Sequence edits in a minibinder designed against ribosomal protein bL9

The target was large ribosomal subunit protein bL9 from Acidithiobacillus ferrooxidans.

Target sequence: MKVILLERINKLGRLGDVVEVRPGYGRNFLVPQGKAVVANQRNLEDFAARKAALEQVEAERLLAAQQRAAALADAMVTIALQAGEDGRLFGSVGLHDISAALAALGHEVAHSEIRLAGGPIKRIGEFPVRVHLHPEVELDVMVFVERA

Starting binder sequence: GNYYKSDPISYYLPNGDRVVVNIYFYPGRKEVIKIIYDRYGRVIYRRIVIYRYDRRRREPYIIYRYEERFQ

Backbone model:
């Protein structure tokens, strides 16, 4: 039987793909769980309208992420912690610290949107920190870590 | 010299204009370049701002600003 996928299914296809499946799999798993609908004329037409709405939502999310990134382009973050004479921090700067510092500048960036490739920052210095706002939208924000 | 460039941020406004933002990082300084193109690909706006970090004040400041609107 042919079905229209309503979500990505590994080894089967992506949202909106029309795929051939064994009738038992379609009728007893995919369709009852809302993962697909039968690929008849009515459902193809209904999905075309649904697909357009989903694409519009994704376009709006992408635009919003791009506008957030453009606003962050001017951001420069400073975090001050106690440090030893050699420049080692007594603690570290993590995702929550960077998120809080960005929020203090008026930028709402969740810690889950921040990437620290080397893990928590443990020294005074200048560190480019990757911010991931959308699969297609990333930028670096410079974080200055200073002695308190 | 040594610089690090973030990937450009590029998007279309509802009127068909295209915004492109490029960010360049240097030790203690950052350059932000914003260009807006109209729907025909012509540059209609350019902004360049260079930030430097003041370690004594623990804050950024602008050492260069350029902004132009084109016909």
């Amino acid at each position: 039987m042919k079905v229209i996928l309503l979500e990505r299914i590994n080894k089967l296809g992506r949202l909106g793909d029309v795929v051939e499946v064994r009738p038992g799999y379609g009728r007893n798993f995919l369709v009852p769980q809302g993962k697909a609908v039968v690929a008849n004329q009515r459902n193809l037409e209904d999905f075309a309208a649904r697909k357009a709405a989903l694409e519009q939502v994704e376009a709006e999310r992408l635009l919003a992420a791009q506008q957030r990134a453009a606003a962050l382009a001017d951001a420069m973050v400073t975090i001050a912690l106690q440090a030893g004479e050699d420049g080692r921090l007594f603690g570290s700067v993590g995702l929550h610290d960077i998120s809080a510092a960005l929020a203090a500048l008026g930028h709402e960036v969740a810690h889950s949107e921040i990437r620290l490739a080397g893990g928590p920052i443990k020294r005074i210095g200048e560190f480019p920190v990757r911010v991931h706002l959308h699969p297609e939208v990333e930028l670096d924000v410079m974080v200055f870590v200073e002695r308190a | 010299g040594n610089y690090y460039k973030s990937d450009p941020i590029s998007y279309y406004l509802p009127n068909g204009d295209r915004v492109v933002v490029n960010i360049y990082f240097y030790p203690g300084r950052k350059e932000v370049i914003k260009i807006i193109y109209d729907r025909y690909g012509r540059v209609i706006y350019r902004r360049i701002v260079i930030y430097r970090y003041d370690r004594r004040r623990r804050e950024p400041y602008i050492i260069y600003r350029y902004e132009e609107r084109f016909q």

All structures and effects on binding described here were predicted by computation, and confirming them would require experiments.

Step 1. With the edit I23->Y, the binder greatly underperformed the starting design in silico. Binder I23, on the second strand, had rested against target A73, whereas the tyrosine variant could not be placed reliably on the target. A rigid aromatic ring may have fitted poorly where an aliphatic side chain had met this small helical residue. The starting design remained the parent, meaning the best design so far and the basis of the next step.

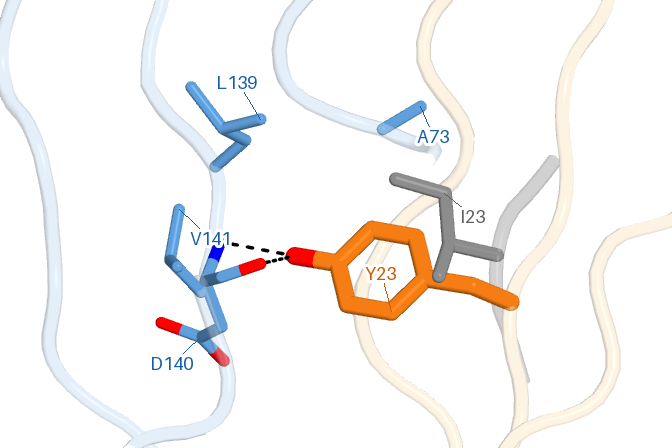
Binder edit I23->Y near target A73, L139 and D140, with the old side chain in gray, the new one in orange and target residues in blue. Each close-up shows one of several predicted models, with close polar atoms joined by dashes; the text goes by what most predictions agree on, which may be fewer bonds.

Step 2. The edits I9->M, P27->H and G28->V were made together, and the modelled interface deteriorated. On the binder's first strand, I9 had touched target Q66 and A69; methionine met A69 and A70 instead, and neighboring binder S10 lost its backbone hydrogen bond to Q66. In a binder loop, the backbone hydrogen bond from G28 to target E126 also disappeared, while H27 and V28 only grazed target E126 and F144. The loop may have needed glycine's flexibility, although that edit was not tested alone.

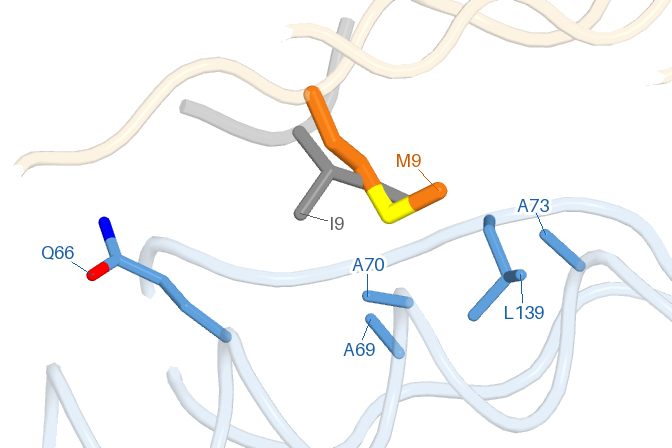
Binder edit I9->M beside target Q66, A69 and A70.

Step 3. A variant carrying F25->M, P27->D and V32->T underperformed the parent in silico by a wide margin. Binder F25 had lain against target D140 and M142, and binder V32 against A73, but no dependable arrangement emerged after the edits. Losing the flat ring, adding a hydroxyl at a nonpolar contact or bringing an acid near target E126 could each have contributed.

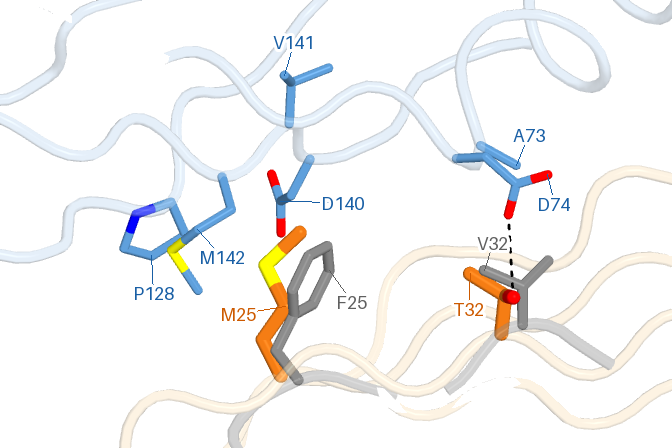
Binder edits F25->M and V32->T with target A73, D140 and M142.

Step 4. After D7->H, F25->Y and Y53->V, the modelled interface deteriorated. On the binder's fourth strand, Y53 had covered target T78, F144 and E146 and hydrogen-bonded to E146. The shorter valine retained only F144, and binder R55 lost its salt bridge to E146. Binder Y25 kept the contact with target M142 and hydrogen-bonded to the D140 backbone, while H7 scarcely reached target E138. The reduced coverage at position 53 was a plausible, though unproven, cause.

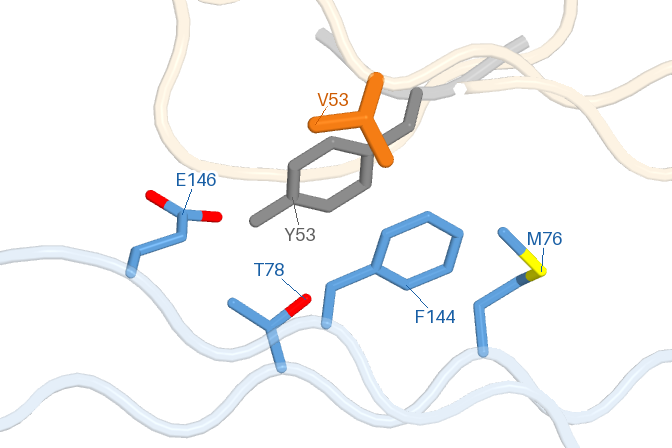
Binder edit Y53->V facing target T78, F144 and E146.

Step 5. The combination of Y12->R, I23->R and R55->P roughly matched the parent in silico and was not kept. Binder R23 preserved the contact with target A73, reached L139 and hydrogen-bonded to the D140 backbone, suggesting that a long, flexible side chain could fit where tyrosine had not. Binder R12 stayed at the fringe of target L63, which binder P14 now contacted. Against these gains, P55 gave up the salt bridge to target E146, and packing was lost between binder Y4 and F25 and target D140, and between binder Y53 and E146.

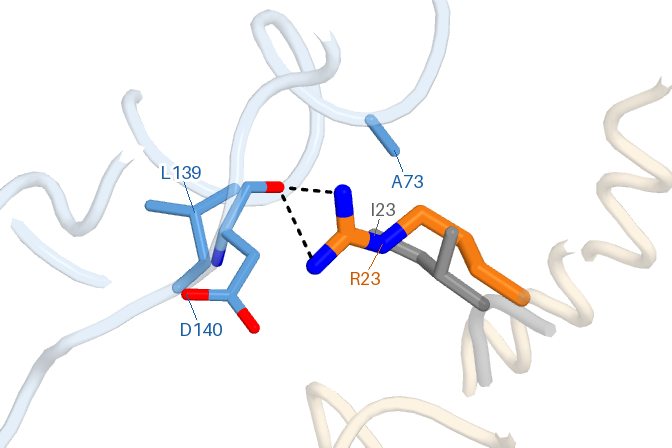
Binder edit I23->R among target A73, L139 and D140.

Step 6. With S10->Q, K30->Y and R55->N, the modelled interface deteriorated severely, leaving the binder's position uncertain. In the parent, K30 on the third strand had hydrogen-bonded to the backbone of target A73, D74 and A75, at the end of a helix. A lysine amine suits the carbonyls exposed at such a site, and tyrosine probably could not substitute. Binder N55 also lacked the charge that had paired with target E146, whereas S10 had bonded to target Q66 through its backbone.

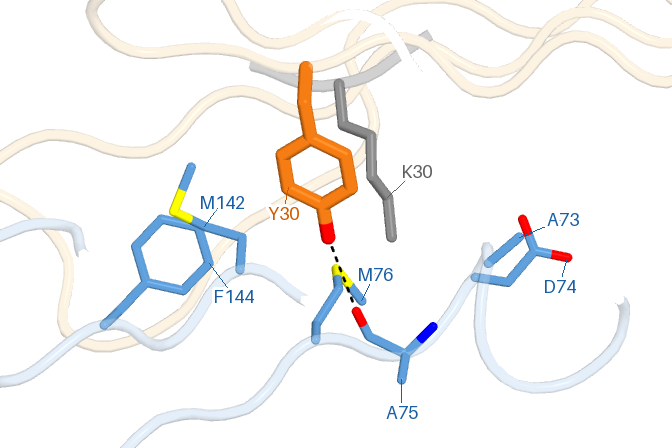
Binder edit K30->Y next to target A73, D74, A75 and M76.

Step 7. The edits D7->R, I23->F and F25->Y produced a design that heavily underperformed in silico. No reliable complex was obtained, so the new contacts were unknown. Binder Y25 had been compatible with a defined interface in step 4, which cast more suspicion on the other edits. An aromatic residue at binder position 23, facing target A73, echoed step 1, although the charge reversal at position 7 could also have mattered.

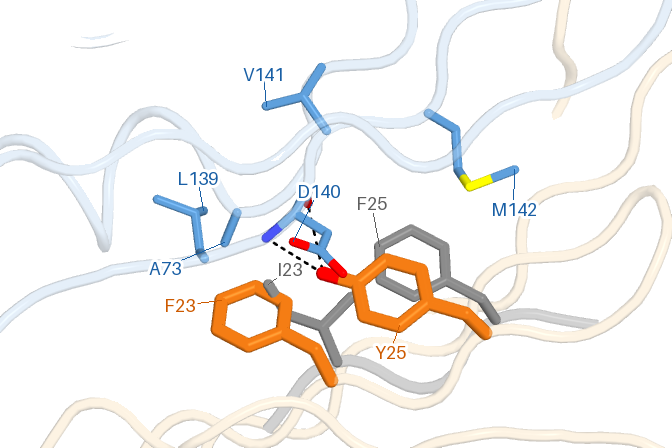
Binder edits F25->Y and I23->F near target A73, D140 and M142.

Step 8. With the single edit P60->I, the design outperformed the parent in silico. Both residues, on the binder's fifth strand, contacted target M76, so the contacts alone did not explain the gain. Isoleucine favors strand geometry and offers more nonpolar surface than proline, and either property may have helped beside the methionine. This variant became the parent.

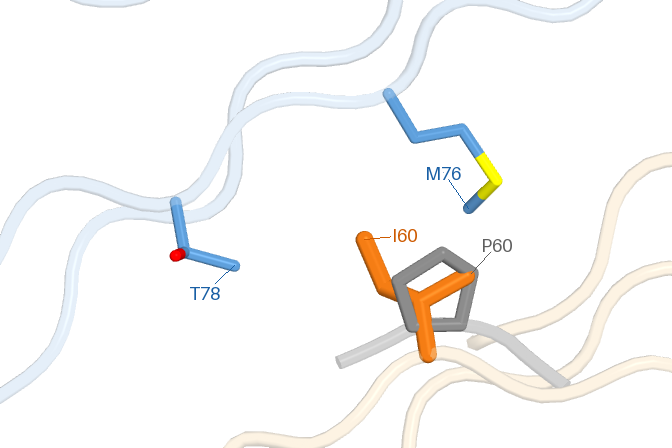
Binder edit P60->I beside target M76 and T78.

Step 9. When D7->E, Y11->F and Y51->F were introduced, the modelled interface improved. Binder D7 had lacked a consistent partner, but the longer glutamate formed a salt bridge with target R130, touched L139 and hydrogen-bonded to the D140 backbone, despite lying near that residue's negative charge. Binder F11 kept tyrosine's contacts with target L63, Q66, Q67 and A70, and binder F51 stayed against D74 and M76 without the former hydrogen bond to D74. Elsewhere in the binder, P14 met target L63, K5 approached the like-charged R130, Y4 lost its hydrogen bond to D140 and K30 its packing against D74. Glutamate's added reach was the likeliest explanation, though it was not isolated. All three edits were carried forward.

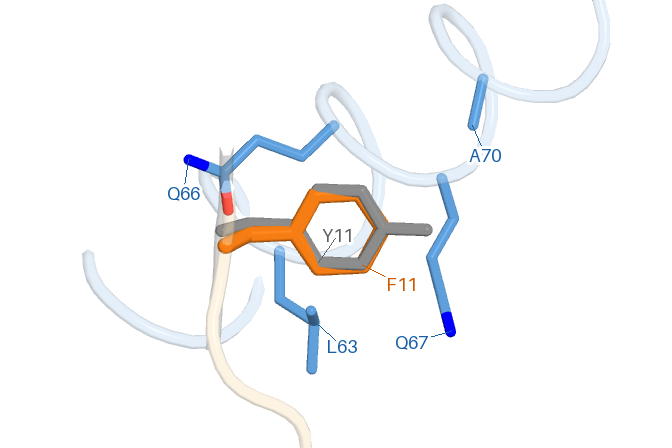
Binder edit Y11->F against target L63, Q66, Q67 and A70.

Step 10. The edit V20->I left the modelled interface essentially unchanged. Neither residue at this position on the binder's second strand made lasting contact with the target, so the extra methylene group apparently had little to act on. The parent was retained.

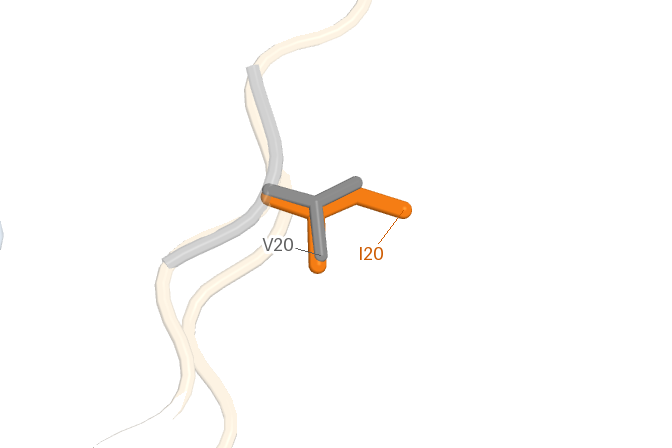
Binder edit V20->I, with no target residue close enough to be drawn.

Step 11. Following P27->R, E31->L and R46->I, the design underperformed sharply in silico. Binder position 27 only brushed target E126 before and after, and positions 31 and 46 had no regular target partner. The differences lay elsewhere: binder E7 lost its salt bridge to target R130 and its contact with L139, while binder Y4 and R55 gained contacts with target D140 and E146, respectively. The edits may have shifted the binder's sheet indirectly, but their own contacts did not account for so large a decline.

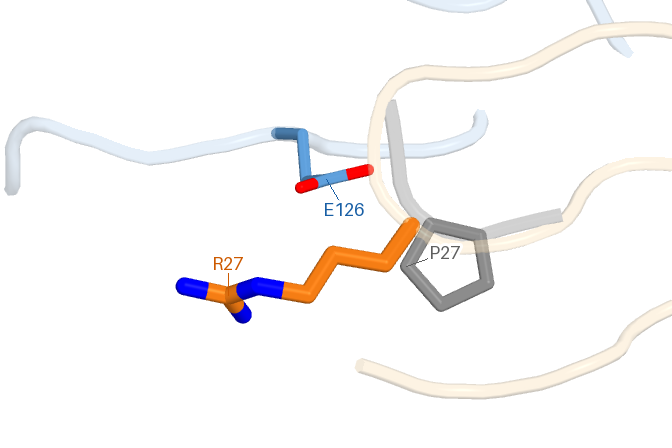
Binder edit P27->R near target E126.

Step 12. The variant with P8->T, N22->D and R58->G outperformed the parent in silico. The contacts did not explain this. Binder positions 8 and 22 did not engage the target in either design, and G58 gave up arginine's hydrogen bond to the backbone of target R147. Target E146 also lost its salt bridge with binder R55 and its packing with Y53. An effect on the binder's own fold was possible, since threonine generally suits a strand better than proline does. The three edits passed into the new parent.

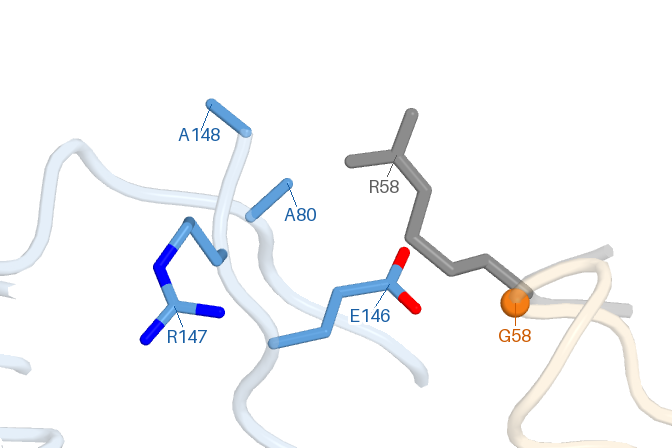
Binder edit R58->G with target A80, E146, R147 and A148.

Step 13. Together, Y12->F, P14->Q and Y26->F made no appreciable difference in silico and were not adopted. Binder positions 12 and 26 had only marginal contact with target L63 and E126, respectively, with or without their hydroxyls. Glutamine at binder loop position 14 loosened proline's contact with L63, which suggested that this contact contributed little.

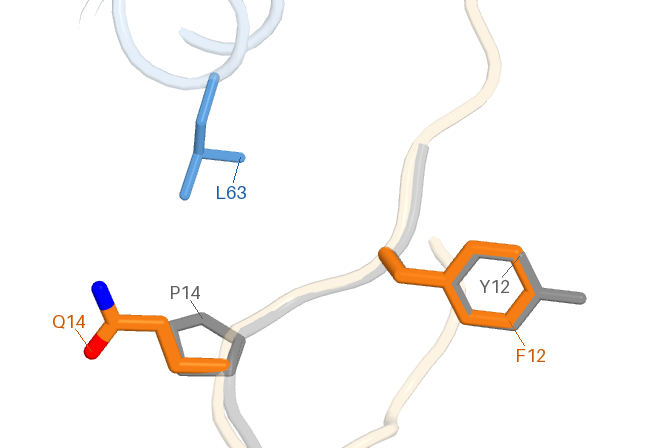
Binder edits P14->Q and Y12->F around target L63.

Step 14. On introduction of F25->Q, K30->E and F51->Y, the modelled interface deteriorated greatly, and no well-defined complex remained. Glutamate could not donate the hydrogen bonds that binder K30 had made to the backbone of target A73 and A75, and it might have been repelled by D74. Glutamine removed the binder ring that had rested on target D140 and M142. Binder Y51 had been accommodated in earlier parents, making it the least likely cause.

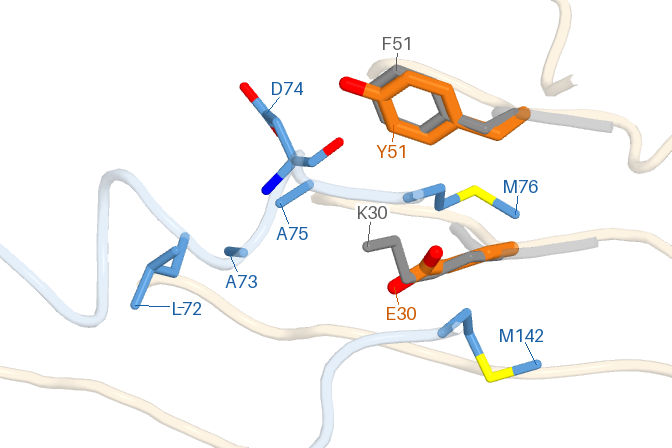
Binder edits K30->E and F51->Y, superimposed on the parent's pose, near target A73, D74, A75 and M76.

Step 15. The design bearing E7->Q, F11->I and F51->V strongly underperformed in silico and had no trustworthy placement on the target. Binder Q7 lacked the charge for a salt bridge to target R130. The other edits put smaller, branched side chains in place of rings that had covered the target helix from L63 to A70 and the patch at D74 and M76. Several parts of the interface were probably compromised at once.

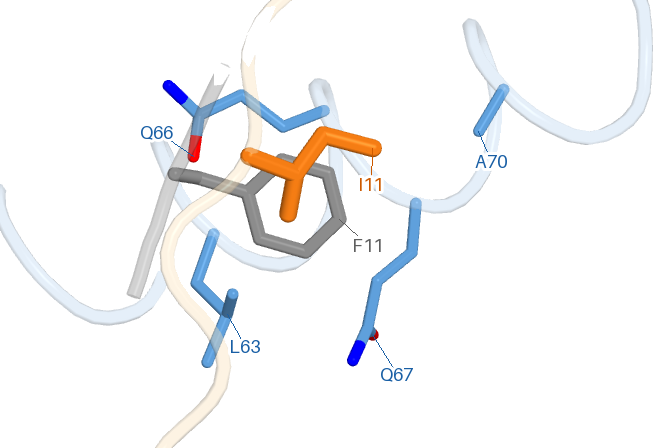
Binder edit F11->I beside target L63, Q66, Q67 and A70.

Step 16. With E7->F, F11->E and I23->V, the modelled interface deteriorated drastically, and the binder's orientation could not be established. The first two edits exchanged chemistries between sites, placing a nonpolar ring by target R130 and D140 and a charge by the nonpolar L63 and A70. Both were plausible mismatches, and shortening binder I23 over target A73 may have added to them.

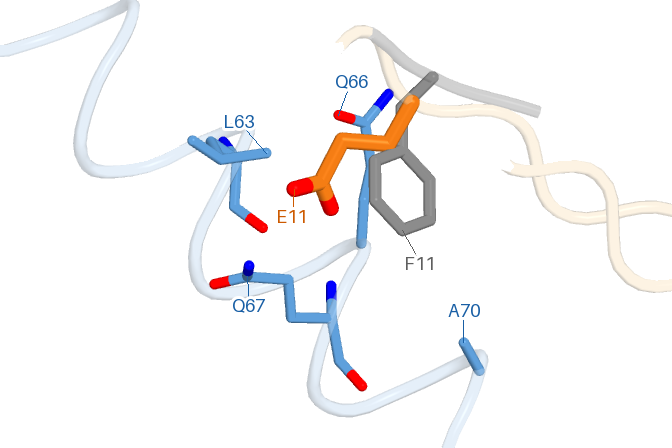
Binder edit F11->E, superimposed on the parent's pose, with target L63, Q66, Q67 and A70.

Step 17. The edits K5->R, F11->L and L13->D gave a variant that underperformed the parent in silico. Binder R5 kept lysine's salt bridge to target D140 and added packing there, but remained near the positive R130. Binder L11 held target L63, Q66 and Q67 but not A70, and D13 lost a faint contact with Q67. Binder E7 also lost its links to target L139 and the D140 backbone, and P14 its packing with L63. New contacts from binder I9 and S10 to target Q66, and from Y53 to E146, apparently did not compensate.

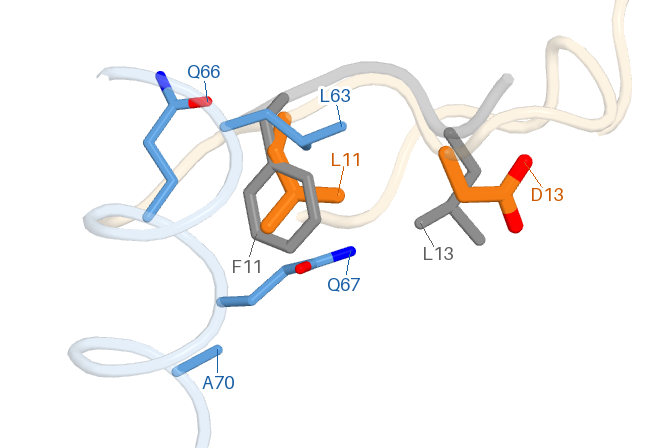
Binder edits F11->L and L13->D along target L63, Q66, Q67 and A70.

Step 18. When K5->R was combined with S10->A and Y53->R, the modelled interface deteriorated. Binder R5 behaved as in step 17, and A10, like serine, only skimmed target Q66. Binder R53 hydrogen-bonded to target T78, touched F144 and formed a salt bridge with E146, while binder Y4 gained a hydrogen bond to target E126. However, binder positions 53 and 60 both lost their packing against T78, and E7 lost its contact with target L139. The added polar bonds may have been worth less than the packing they replaced, although R5 could also have been responsible.

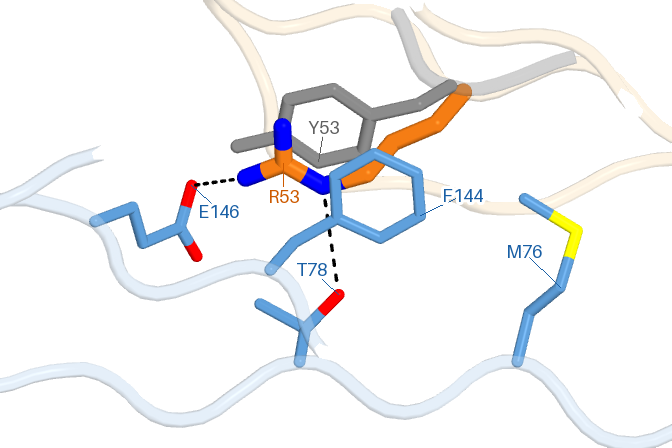
Binder edit Y53->R facing target T78, F144 and E146.

Step 19. The reversion F11->Y performed on a par with the parent in silico and was not retained. Both rings contacted target L63, Q66, Q67 and A70, so the hydroxyl appeared unimportant. This suggested that the gain in step 9 had come from D7->E, Y51->F or both.

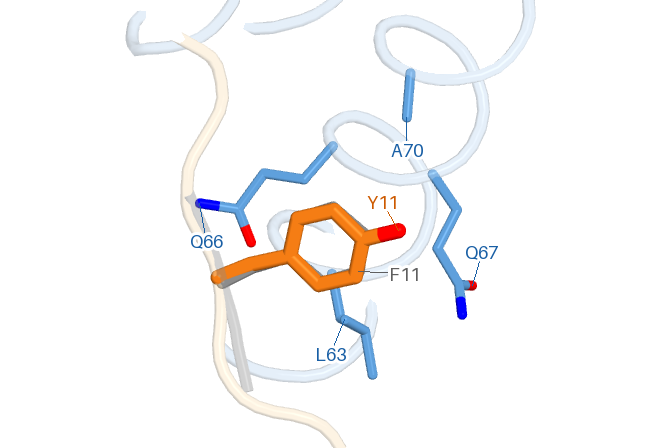
Binder edit F11->Y against target L63, Q66, Q67 and A70.

The best design overall was the parent established in step 12, which carried D7->E, P8->T, Y11->F, N22->D, Y51->F, R58->G and P60->I. It far outperformed the starting design in silico, and its interface was predicted with confidence.

Final binder sequence: GNYYKSETISFYLPNGDRVVVDIYFYPGRKEVIKIIYDRYGRVIYRRIVIFRYDRRRGEIYIIYRYEERFQ

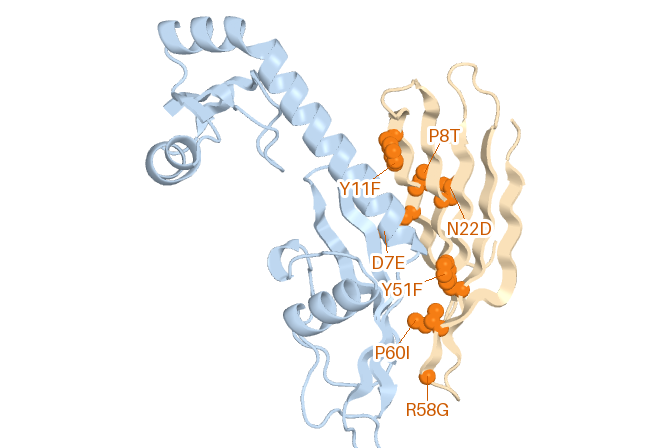
The whole final complex, with the target in pale blue, the binder in pale orange and side chains that differ from the start as orange spheres.

Overall, the predictions favored a binder sheet that laid nonpolar side chains across the target's helix and adjoining strands. Along the helix, they favored phenylalanine or tyrosine at binder position 11, spanning target L63 to A70, with aliphatic I9, V21, I23 and V32 over target A69, A70 and A73. Beyond it, binder F25 covered target M142, while binder F51, Y53 and I60 shared the surface around target M76, T78 and F144. Isoleucine at position 60 was the only gain traced to a single edit. The favored polar residues were binder E7, reaching target R130 and the D140 backbone, and binder K30, bonding to the backbone at the helix end. These were accompanied by salt bridges from binder K5 and R47 to target D140 and D74, respectively, and a backbone hydrogen bond from binder G28 to target E126.

The predictions disfavored an aromatic ring at binder position 23. On the less certain evidence of combined edits, they also disfavored replacing binder E7, G28 or K30, lengthening K5 to arginine, and removing the rings at positions 11, 25, 51 or 53, even where the replacement added a salt bridge.